The target was a DUF4280 domain-containing protein from Streptomyces.

Target sequence: MVLLVTATAMIKCSMGTTPGVLSVPPGPVLCEGKPVATVQAVVPQLNISPFGMCRSPNNPVVIQATALANGVLTPMPCVPVTPAPWVPGSPTVLVAGLPALTKSSKCLCTWGGNIEISSPGQQSTQVAG

Starting nanobody, numbered sequentially rather than by an antibody scheme: QVQLVESGGGLVQAGDSLRLACAASGITLGEDYVGWFRQAPGKEREYIARIMESGDSTYYADSVKGRYTISRDNAKNTAYLQMNSLKPEDTANYYCAAWILDGDYDDGDWDWYWGQGTQVTVSS

A model of the two together, with the target as the first chain:
């Protein structure tokens, strides 16, 4: 049993410097008065806020900045690129036909960052996951 | 001791092709990130291409995309930059670089190694 994820969940990226926040637009399913997220909550700026600065050796702007600093790591503002859904979603709970997002779900940024849910936004509802 | 040695530069005419090589010693390029930079007179170094060992992950700056191809030969511990359809604005000193995380992401800086550069001059 894992916690269901709603708007205002806290998220983190393995390559980021600060936590982000999961935003979920208004929708038909609420938990603790907040919209429930699905595995498709991956749109930058709409669902996934930036994680402060990015430190990834795969991120082109980080590479450019670090090269100009002669190899001294120079983080650059996070601009997430999240082309794939969160995995796994709930095997049993659907929201508008899509698997609900759970606290155990993970999302990958193209720049090599692993995005995880650090706080699910609600404490009352657990699902199979 | 880590060394990166570029070769293959020279004087060519617009439209020609060149292939640069970056031979490494003291590191194994297949375990590190390796890329190419260039510096035209009076400008900062421009990051232009990168390749990783893990799969087919490559990057190209917009200024060279479609004309340049980065590759590697692990048996020779060498990276290559194939440059096609060269233009006078591609004239620059070309540098190979390799970088690796030194320790944990939270604690470490990148270990960063530069080659000495090889000059490419493209005349009109």
């Amino acid at each position: 049993m894992v916690l269901l994820v709603t708007a205002t969940a806290m998220i983190k990226c393995s390559m980021g410097t600060t936590p982000g926040v999961l935003s979920v637009p208004p929708g038909p399913v609420l938990c603790e008065g907040k919209p429930v997220a699905t595995v498709q909550a991956v749109v930058p700026q709409l669902n996934i806020s930036p994680f402060g600065m990015c430190r990834s050796p795969n991120n082109p702007v980080v590479i450019q900045a670090t090269a100009l600093a002669n190899g001294v790591l120079t983080p650059m503002p996070c601009v997430p690129v999240t082309p794939a859904p969160w995995v796994p979603g709930s095997p049993t709970v659907l929201v508008a036909g899509l698997p609900a997002l759970t606290k155990s779900s993970k999302c990958l940024c193209t720049w090599g960052g692993n995005i995880e849910i650090s706080s699910p936004g609600q404490q009352s509802t657990q699902v199979a996951g | 001791q880590v060394q990166l040695v570029e070769s293959g530069g020279g004087l060519v005419q617009a439209g020609d092709s060149l292939r640069l090589a970056c031979a490494a010693s003291g590191i194994t390029l297949g375990e590190d990130y390796v890329g190419w930079f260039r510096q035209a007179p009076g400008k900062e170094r421009e990051y232009i291409a990168r390749i990783m060992e893990s799969g087919d992950s490559t990057y190209y700056a917009d200024s060279v995309k479609g004309r340049y191809t980065i590759s590697r030969d692990n048996a020779k511990n060498t990276a290559y930059l194939q440059m096609n359809s060269l233009k006078p604005e591609d004239t620059a000193n070309y540098y190979c670089a390799a970088w690796i995380l030194d320790g944990d992401y939270d604690d470490g800086d990148w270990d960063w190694y530069w080659g000495q550069g090889t000059q490419v001059t493209v005349s009109s």

Every structure and every effect on binding described here was predicted by computer, not measured.

Round one paired p.Tyr59Gly with p.Trp99Ile. In the starting design, our template, Tyr59 of CDR2 rested on the target's Pro60, while Trp99 of CDR3 lay against target Ile63 and hydrogen-bonded to the backbone of target Pro57. The pair ranked far lower, and no reliable complex emerged. Glycine has no side chain to cover a proline and isoleucine lacks the indole NH, so either loss could have been responsible.

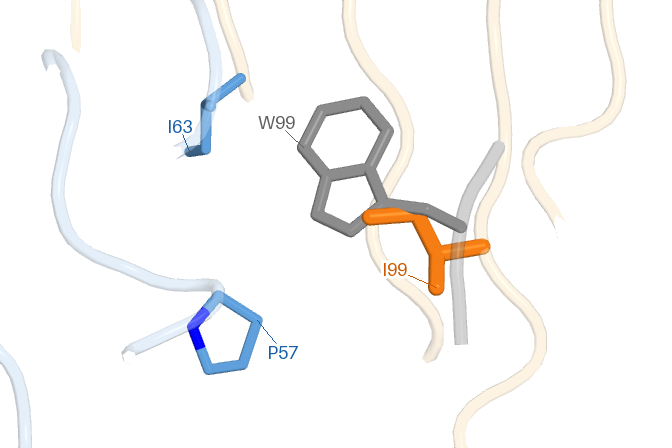
The p.Trp99Ile mutation on the template's pose near target Pro57 and Ile63, with the old side chain gray, the new one orange and target residues blue. Dashes in these pictures mark polar contacts in a single prediction; the description keeps to bonds found in a majority of the models.

Round two made p.Trp99Tyr alone, exchanging the ring that touched target Pro57 and Ile63 for another aromatic. It underperformed badly in silico, with no dependable binding mode. Tyrosine can donate a hydrogen bond too, but from a different place on a smaller ring, so the site probably depended on tryptophan's particular geometry.

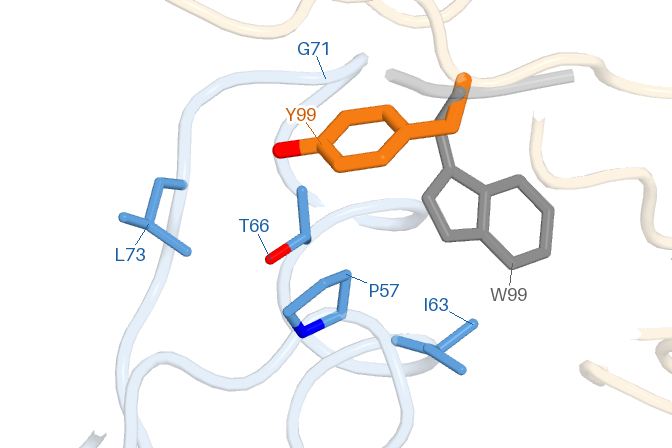
The p.Trp99Tyr mutation overlaid on the template's pose, with target Pro57, Ile63 and Thr66.

Round three combined p.Tyr33Trp and p.Trp110Glu. Tyr33 of CDR1 had leaned on target Pro57 and Asn58, and Trp110 of CDR3 had spread across target Ser56, Pro57, Val62, Thr66 and Leu73. This variant ranked far below the template and could not be placed with confidence. A carboxylate seems ill suited to that largely nonpolar patch, though the bigger ring at 33 may also have hurt.

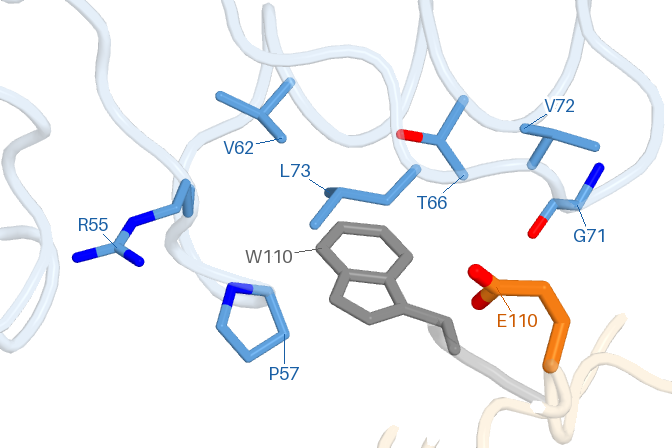
The p.Trp110Glu mutation in the template's pose, among target Pro57, Val62, Thr66 and Leu73.

In round four, p.Arg50Tyr replaced the CDR2 arginine that hydrogen-bonded to the backbone of target Asn58. The ranking fell steeply, and the docking became uncertain. A rigid phenol presumably could not mimic the way arginine's long, flexible chain delivers a donor to a backbone carbonyl.

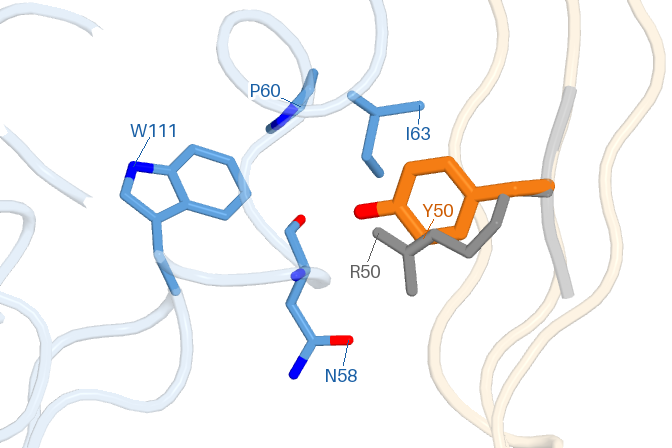
The p.Arg50Tyr mutation superimposed on the template's pose, near target Asn58, Pro60 and Ile63.

Round five put an aliphatic side chain in place of the same link to target Asn58, with p.Arg50Leu. It too ranked much lower, without a trustworthy pose. Taken with the tyrosine, this suggested that hydrophobic bulk was no substitute for arginine's reach, charge or hydrogen bonding.

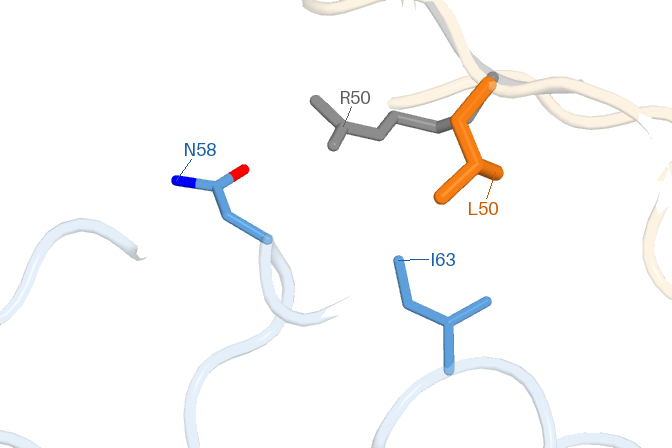
The p.Arg50Leu mutation on the template's pose, with target Asn58 and Ile63.

Round six turned to p.Trp112Thr, in CDR3, where the indole had covered Thr66 and Ala67 on the target's helix and Gly71 in the adjoining loop. The mutant underperformed the template by a wide margin in silico, and its placement was unreliable. Such small target residues leave a shallow surface that a broad ring can lie across, and threonine was probably too short to cover it.

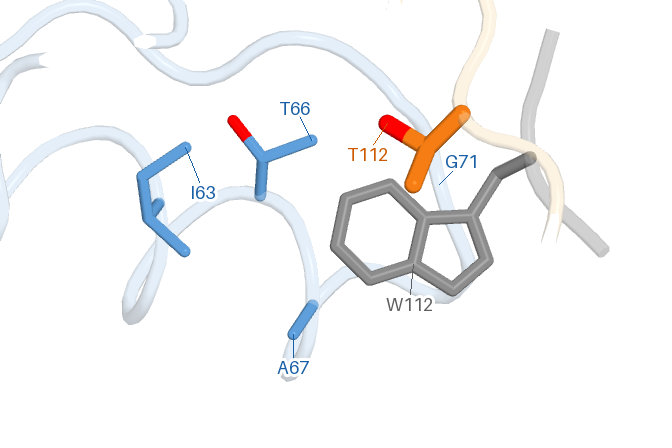
The p.Trp112Thr mutation with target Ile63, Thr66, Ala67 and Gly71.

Round seven brought together p.Tyr59His and p.Trp99Phe, altering the binder's contact with target Pro60 and its hold on target Pro57 and Ile63. The result ranked far lower, with no convincing complex. Both positions remained aromatic, but the rings were smaller, and phenylalanine had no donor for the target's backbone. This round alone could not apportion the blame.

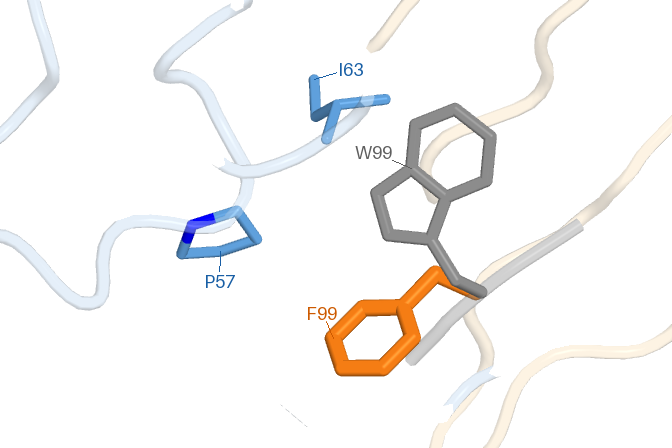
The p.Trp99Phe mutation laid onto the template's pose, beside target Pro57 and Ile63.

Round eight tested p.Tyr59His by itself, changing only the ring that sat on target Pro60. Again the design ranked far lower and lacked a credible pose. Histidine was thus enough to cause a large drop, leaving the effect of phenylalanine at 99 unknown. Proline stacks well on electron-rich aromatic faces, and the smaller, more polar imidazole may have been a poorer partner.

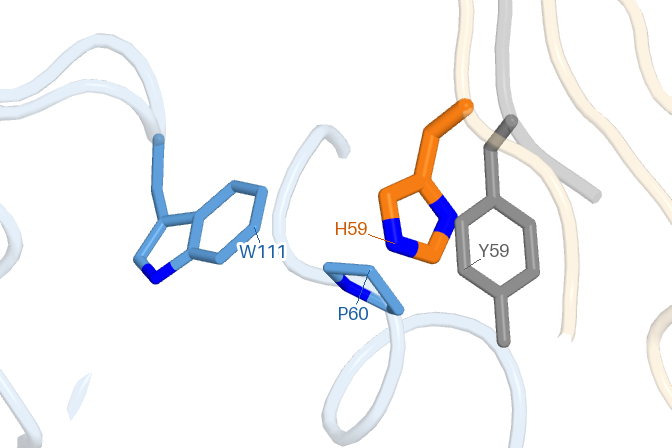
The p.Tyr59His mutation with target Pro60 and Trp111.

With p.Tyr33Val, round nine swapped the ring against target Pro57 and Asn58 for a compact hydrophobe. In silico, it heavily underperformed, and no binding mode could be trusted. Valine likely lacked the length and the flat face to meet this target loop.

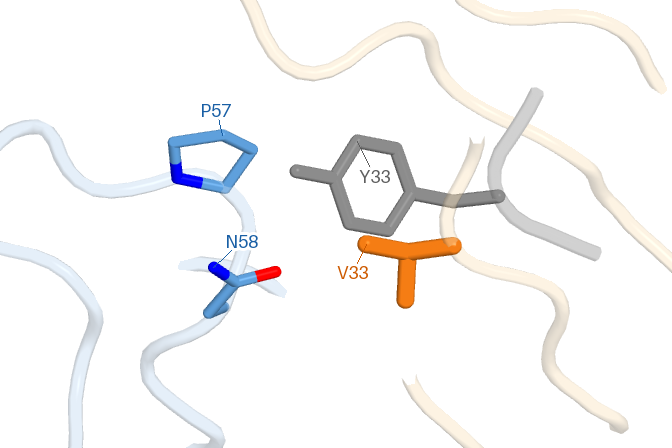
The p.Tyr33Val mutation beside target Pro57 and Asn58.

Round ten introduced p.Tyr33Thr and p.Trp99Val. Both original rings had touched target Pro57, with Tyr33 also reaching target Asn58 and Trp99 target Ile63. The double mutant ranked well below the template, a large drop that left its docking in doubt. Short, branched side chains plausibly left the proline uncovered, although their separate effects were not resolved.

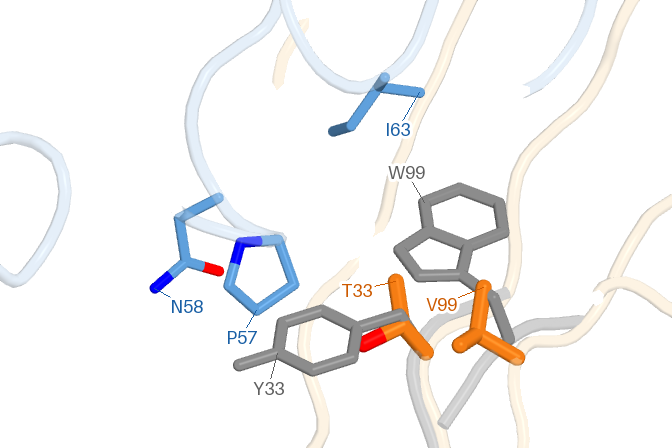
The p.Tyr33Thr and p.Trp99Val mutations on the template's pose, with target Pro57, Asn58 and Ile63.

In round eleven, p.Tyr33Ser and p.Arg50Tyr changed residues that both met target Asn58, one by packing and the other by a hydrogen bond. This combination ranked far lower and gave no reliable structure for the complex. Tyrosine at 50 had already done that alone, so we learned only that serine at 33 did not rescue it.

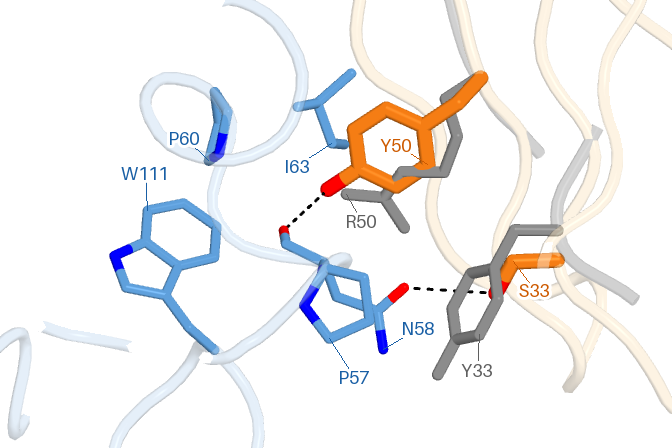
The p.Arg50Tyr and p.Tyr33Ser mutations near target Pro57, Asn58, Pro60 and Ile63.

Round twelve made p.Trp110Phe and p.Trp112Phe. Between them, these tryptophans had covered the target from Ser56 and Pro57, along the helix, to Gly71 and Leu73. The variant ranked about level with the template, which was retained. Both phenylalanines touched target Ile63 and Thr66, with Phe110 also on target Leu73 and Phe112 on target Gly71, while the binder's Trp114 lost its hydrogen bond to target Asn70. Given the earlier threonine result, an aromatic face seemed to matter more here than the indole itself.

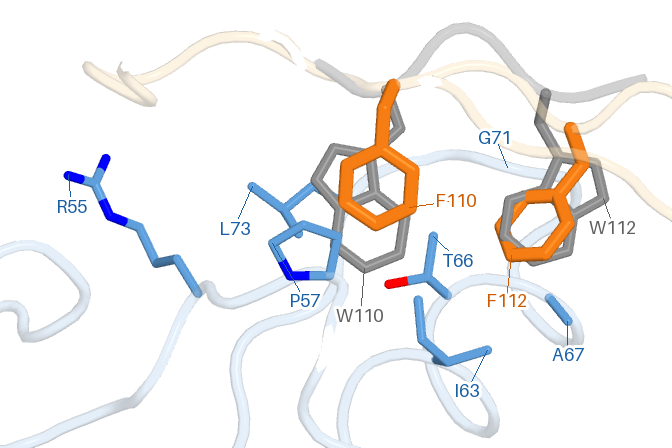
The p.Trp110Phe and p.Trp112Phe mutations, with target residues including Ile63, Thr66, Gly71 and Leu73.

Round thirteen, p.Asp106Glu, lengthened the CDR3 acid that formed a salt bridge with target Arg55. The ranking was essentially unchanged, so the template stayed. Glu106 made a hydrogen bond involving backbone with Arg55 in place of the salt bridge, and the bond from binder Trp114 to target Asn70 again disappeared. Apparently neither original interaction was indispensable.

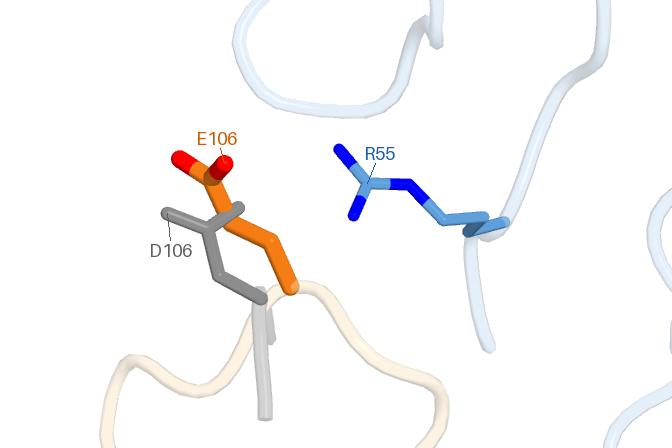
The p.Asp106Glu mutation beside target Arg55.

Round fourteen replaced two CDR3 acids through p.Asp106Ser and p.Asp109Tyr. Asp106 had paired with target Arg55, whereas Asp109 had only grazed target Leu73. The variant outperformed the template in silico and took its place. Ser106 just brushed target Arg55 and Leu73, but Tyr109 settled onto target Gly71 and Val72, and binder Trp110 gained a main-chain hydrogen bond with Gly71. Elsewhere, the binder's Tyr33 and Arg50 lost their packing and backbone bond, respectively, with target Asn58. An aromatic ring may suit this nonpolar loop better than an acid, but neither mutation was tested alone.

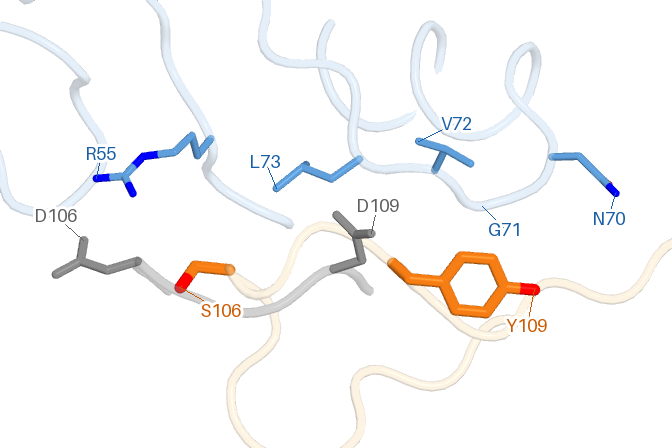
The p.Asp109Tyr and p.Asp106Ser mutations with target Arg55, Gly71, Val72 and Leu73.

Round fifteen added p.Gly108Gln to the new template, at a CDR3 glycine whose main chain hydrogen-bonded to that of target Leu73. It ranked higher and became the template in turn. Gln108 kept the same bond and made no new contact, while binder Tyr105 left target Met15 and Pro57, and binder Trp110 left target Ile63. These contacts did not explain the gain, though replacing a flexible glycine might have steadied the loop.

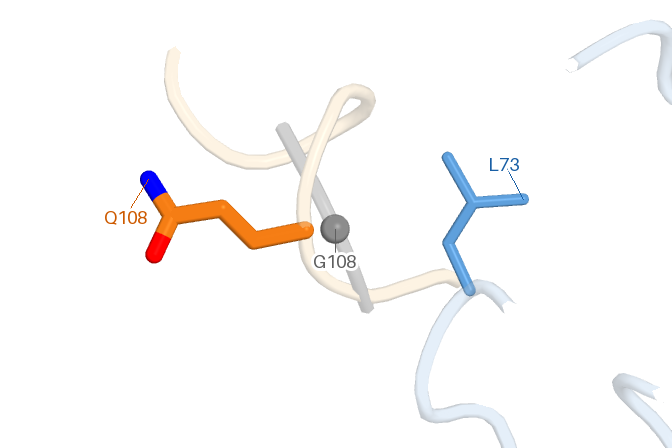
The p.Gly108Gln mutation next to target Leu73.

Round sixteen tried p.Tyr59Met with p.Leu101Arg, at binder residues that had lain on target Pro60 and Pro57, respectively. The pair ranked far lower and was not kept. Met59 still touched Pro60 and also reached target Trp111, but Arg101 in CDR3 found no stable partner. Losing nonpolar cover on Pro57 could account for the drop, as could losing the ring at 59.

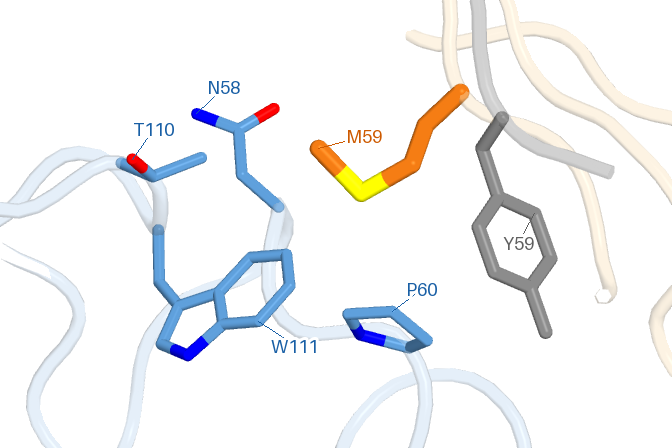
The p.Tyr59Met mutation with target Asn58, Pro60, Thr110 and Trp111.

Round seventeen applied p.Trp99Ser to the tryptophan that bonded to target Pro57 and lay on target Ile63. It underperformed severely in silico, leaving no well-defined complex. Like the tyrosine result, this suggested that a hydroxyl could not stand in for an indole that supplied both packing and a well-placed donor.

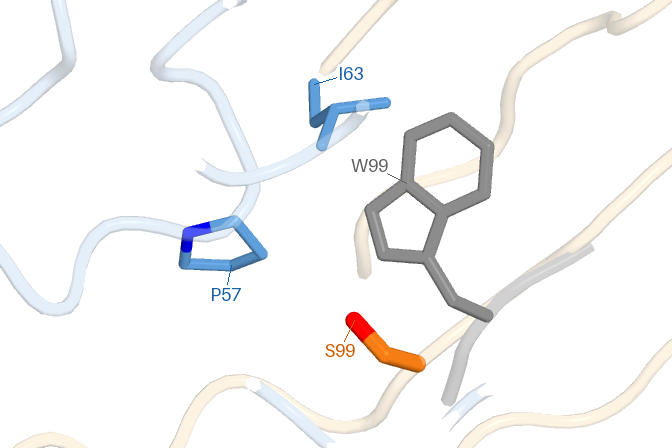
The p.Trp99Ser mutation near target Pro57 and Ile63.

The best design overall came from round fifteen and carried p.Asp106Ser, p.Gly108Gln and p.Asp109Tyr. It ranked far higher than the starting nanobody, although its predicted interface was only moderately confident.

Final sequence: QVQLVESGGGLVQAGDSLRLACAASGITLGEDYVGWFRQAPGKEREYIARIMESGDSTYYADSVKGRYTISRDNAKNTAYLQMNSLKPEDTANYYCAAWILDGDYSDQYWDWYWGQGTQVTVSS

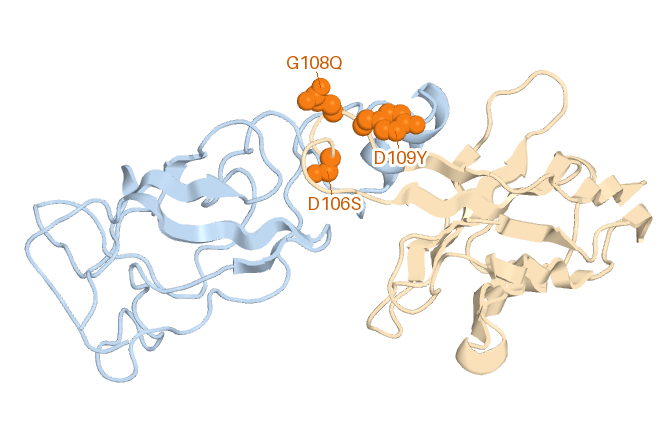
The whole final complex, with the target pale blue, the binder pale orange and side chains that differ from the start as orange spheres.

So what did this target want? The predictions favored a binder that covered its short helix and both flanking loops, largely with aromatic rings. Around target Pro57, Asn58, Pro60 and Ile63, they favored keeping the binder's Tyr33, Tyr59, Trp99 and Arg50, the last of which was hydrogen-bonded to Asn58 in the final model. Leu101 also covered Pro57, but was never changed alone. Binder positions 110 and 112 appeared to need flat, nonpolar faces near target Thr66, either tryptophans or phenylalanines. Framework residues Phe37, Glu44, Arg45, Tyr47 and Trp114 lined the helix in the model, but went untested.

The predicted gains came from CDR3 beside the target's Gly71 to Leu73 loop, with main-chain hydrogen bonds from binder positions 108 and 110, glutamine at 108, and tyrosine at 109 together with serine at 106. The salt bridge to target Arg55 was dispensable. The predictions argued against shrinking the rings at binder positions 33, 59 and 99, putting a small residue at 112, or trading Arg50 for leucine or tyrosine. Less certainly, they also disfavored charged side chains at 101 and 110, where the target offered mostly nonpolar surface.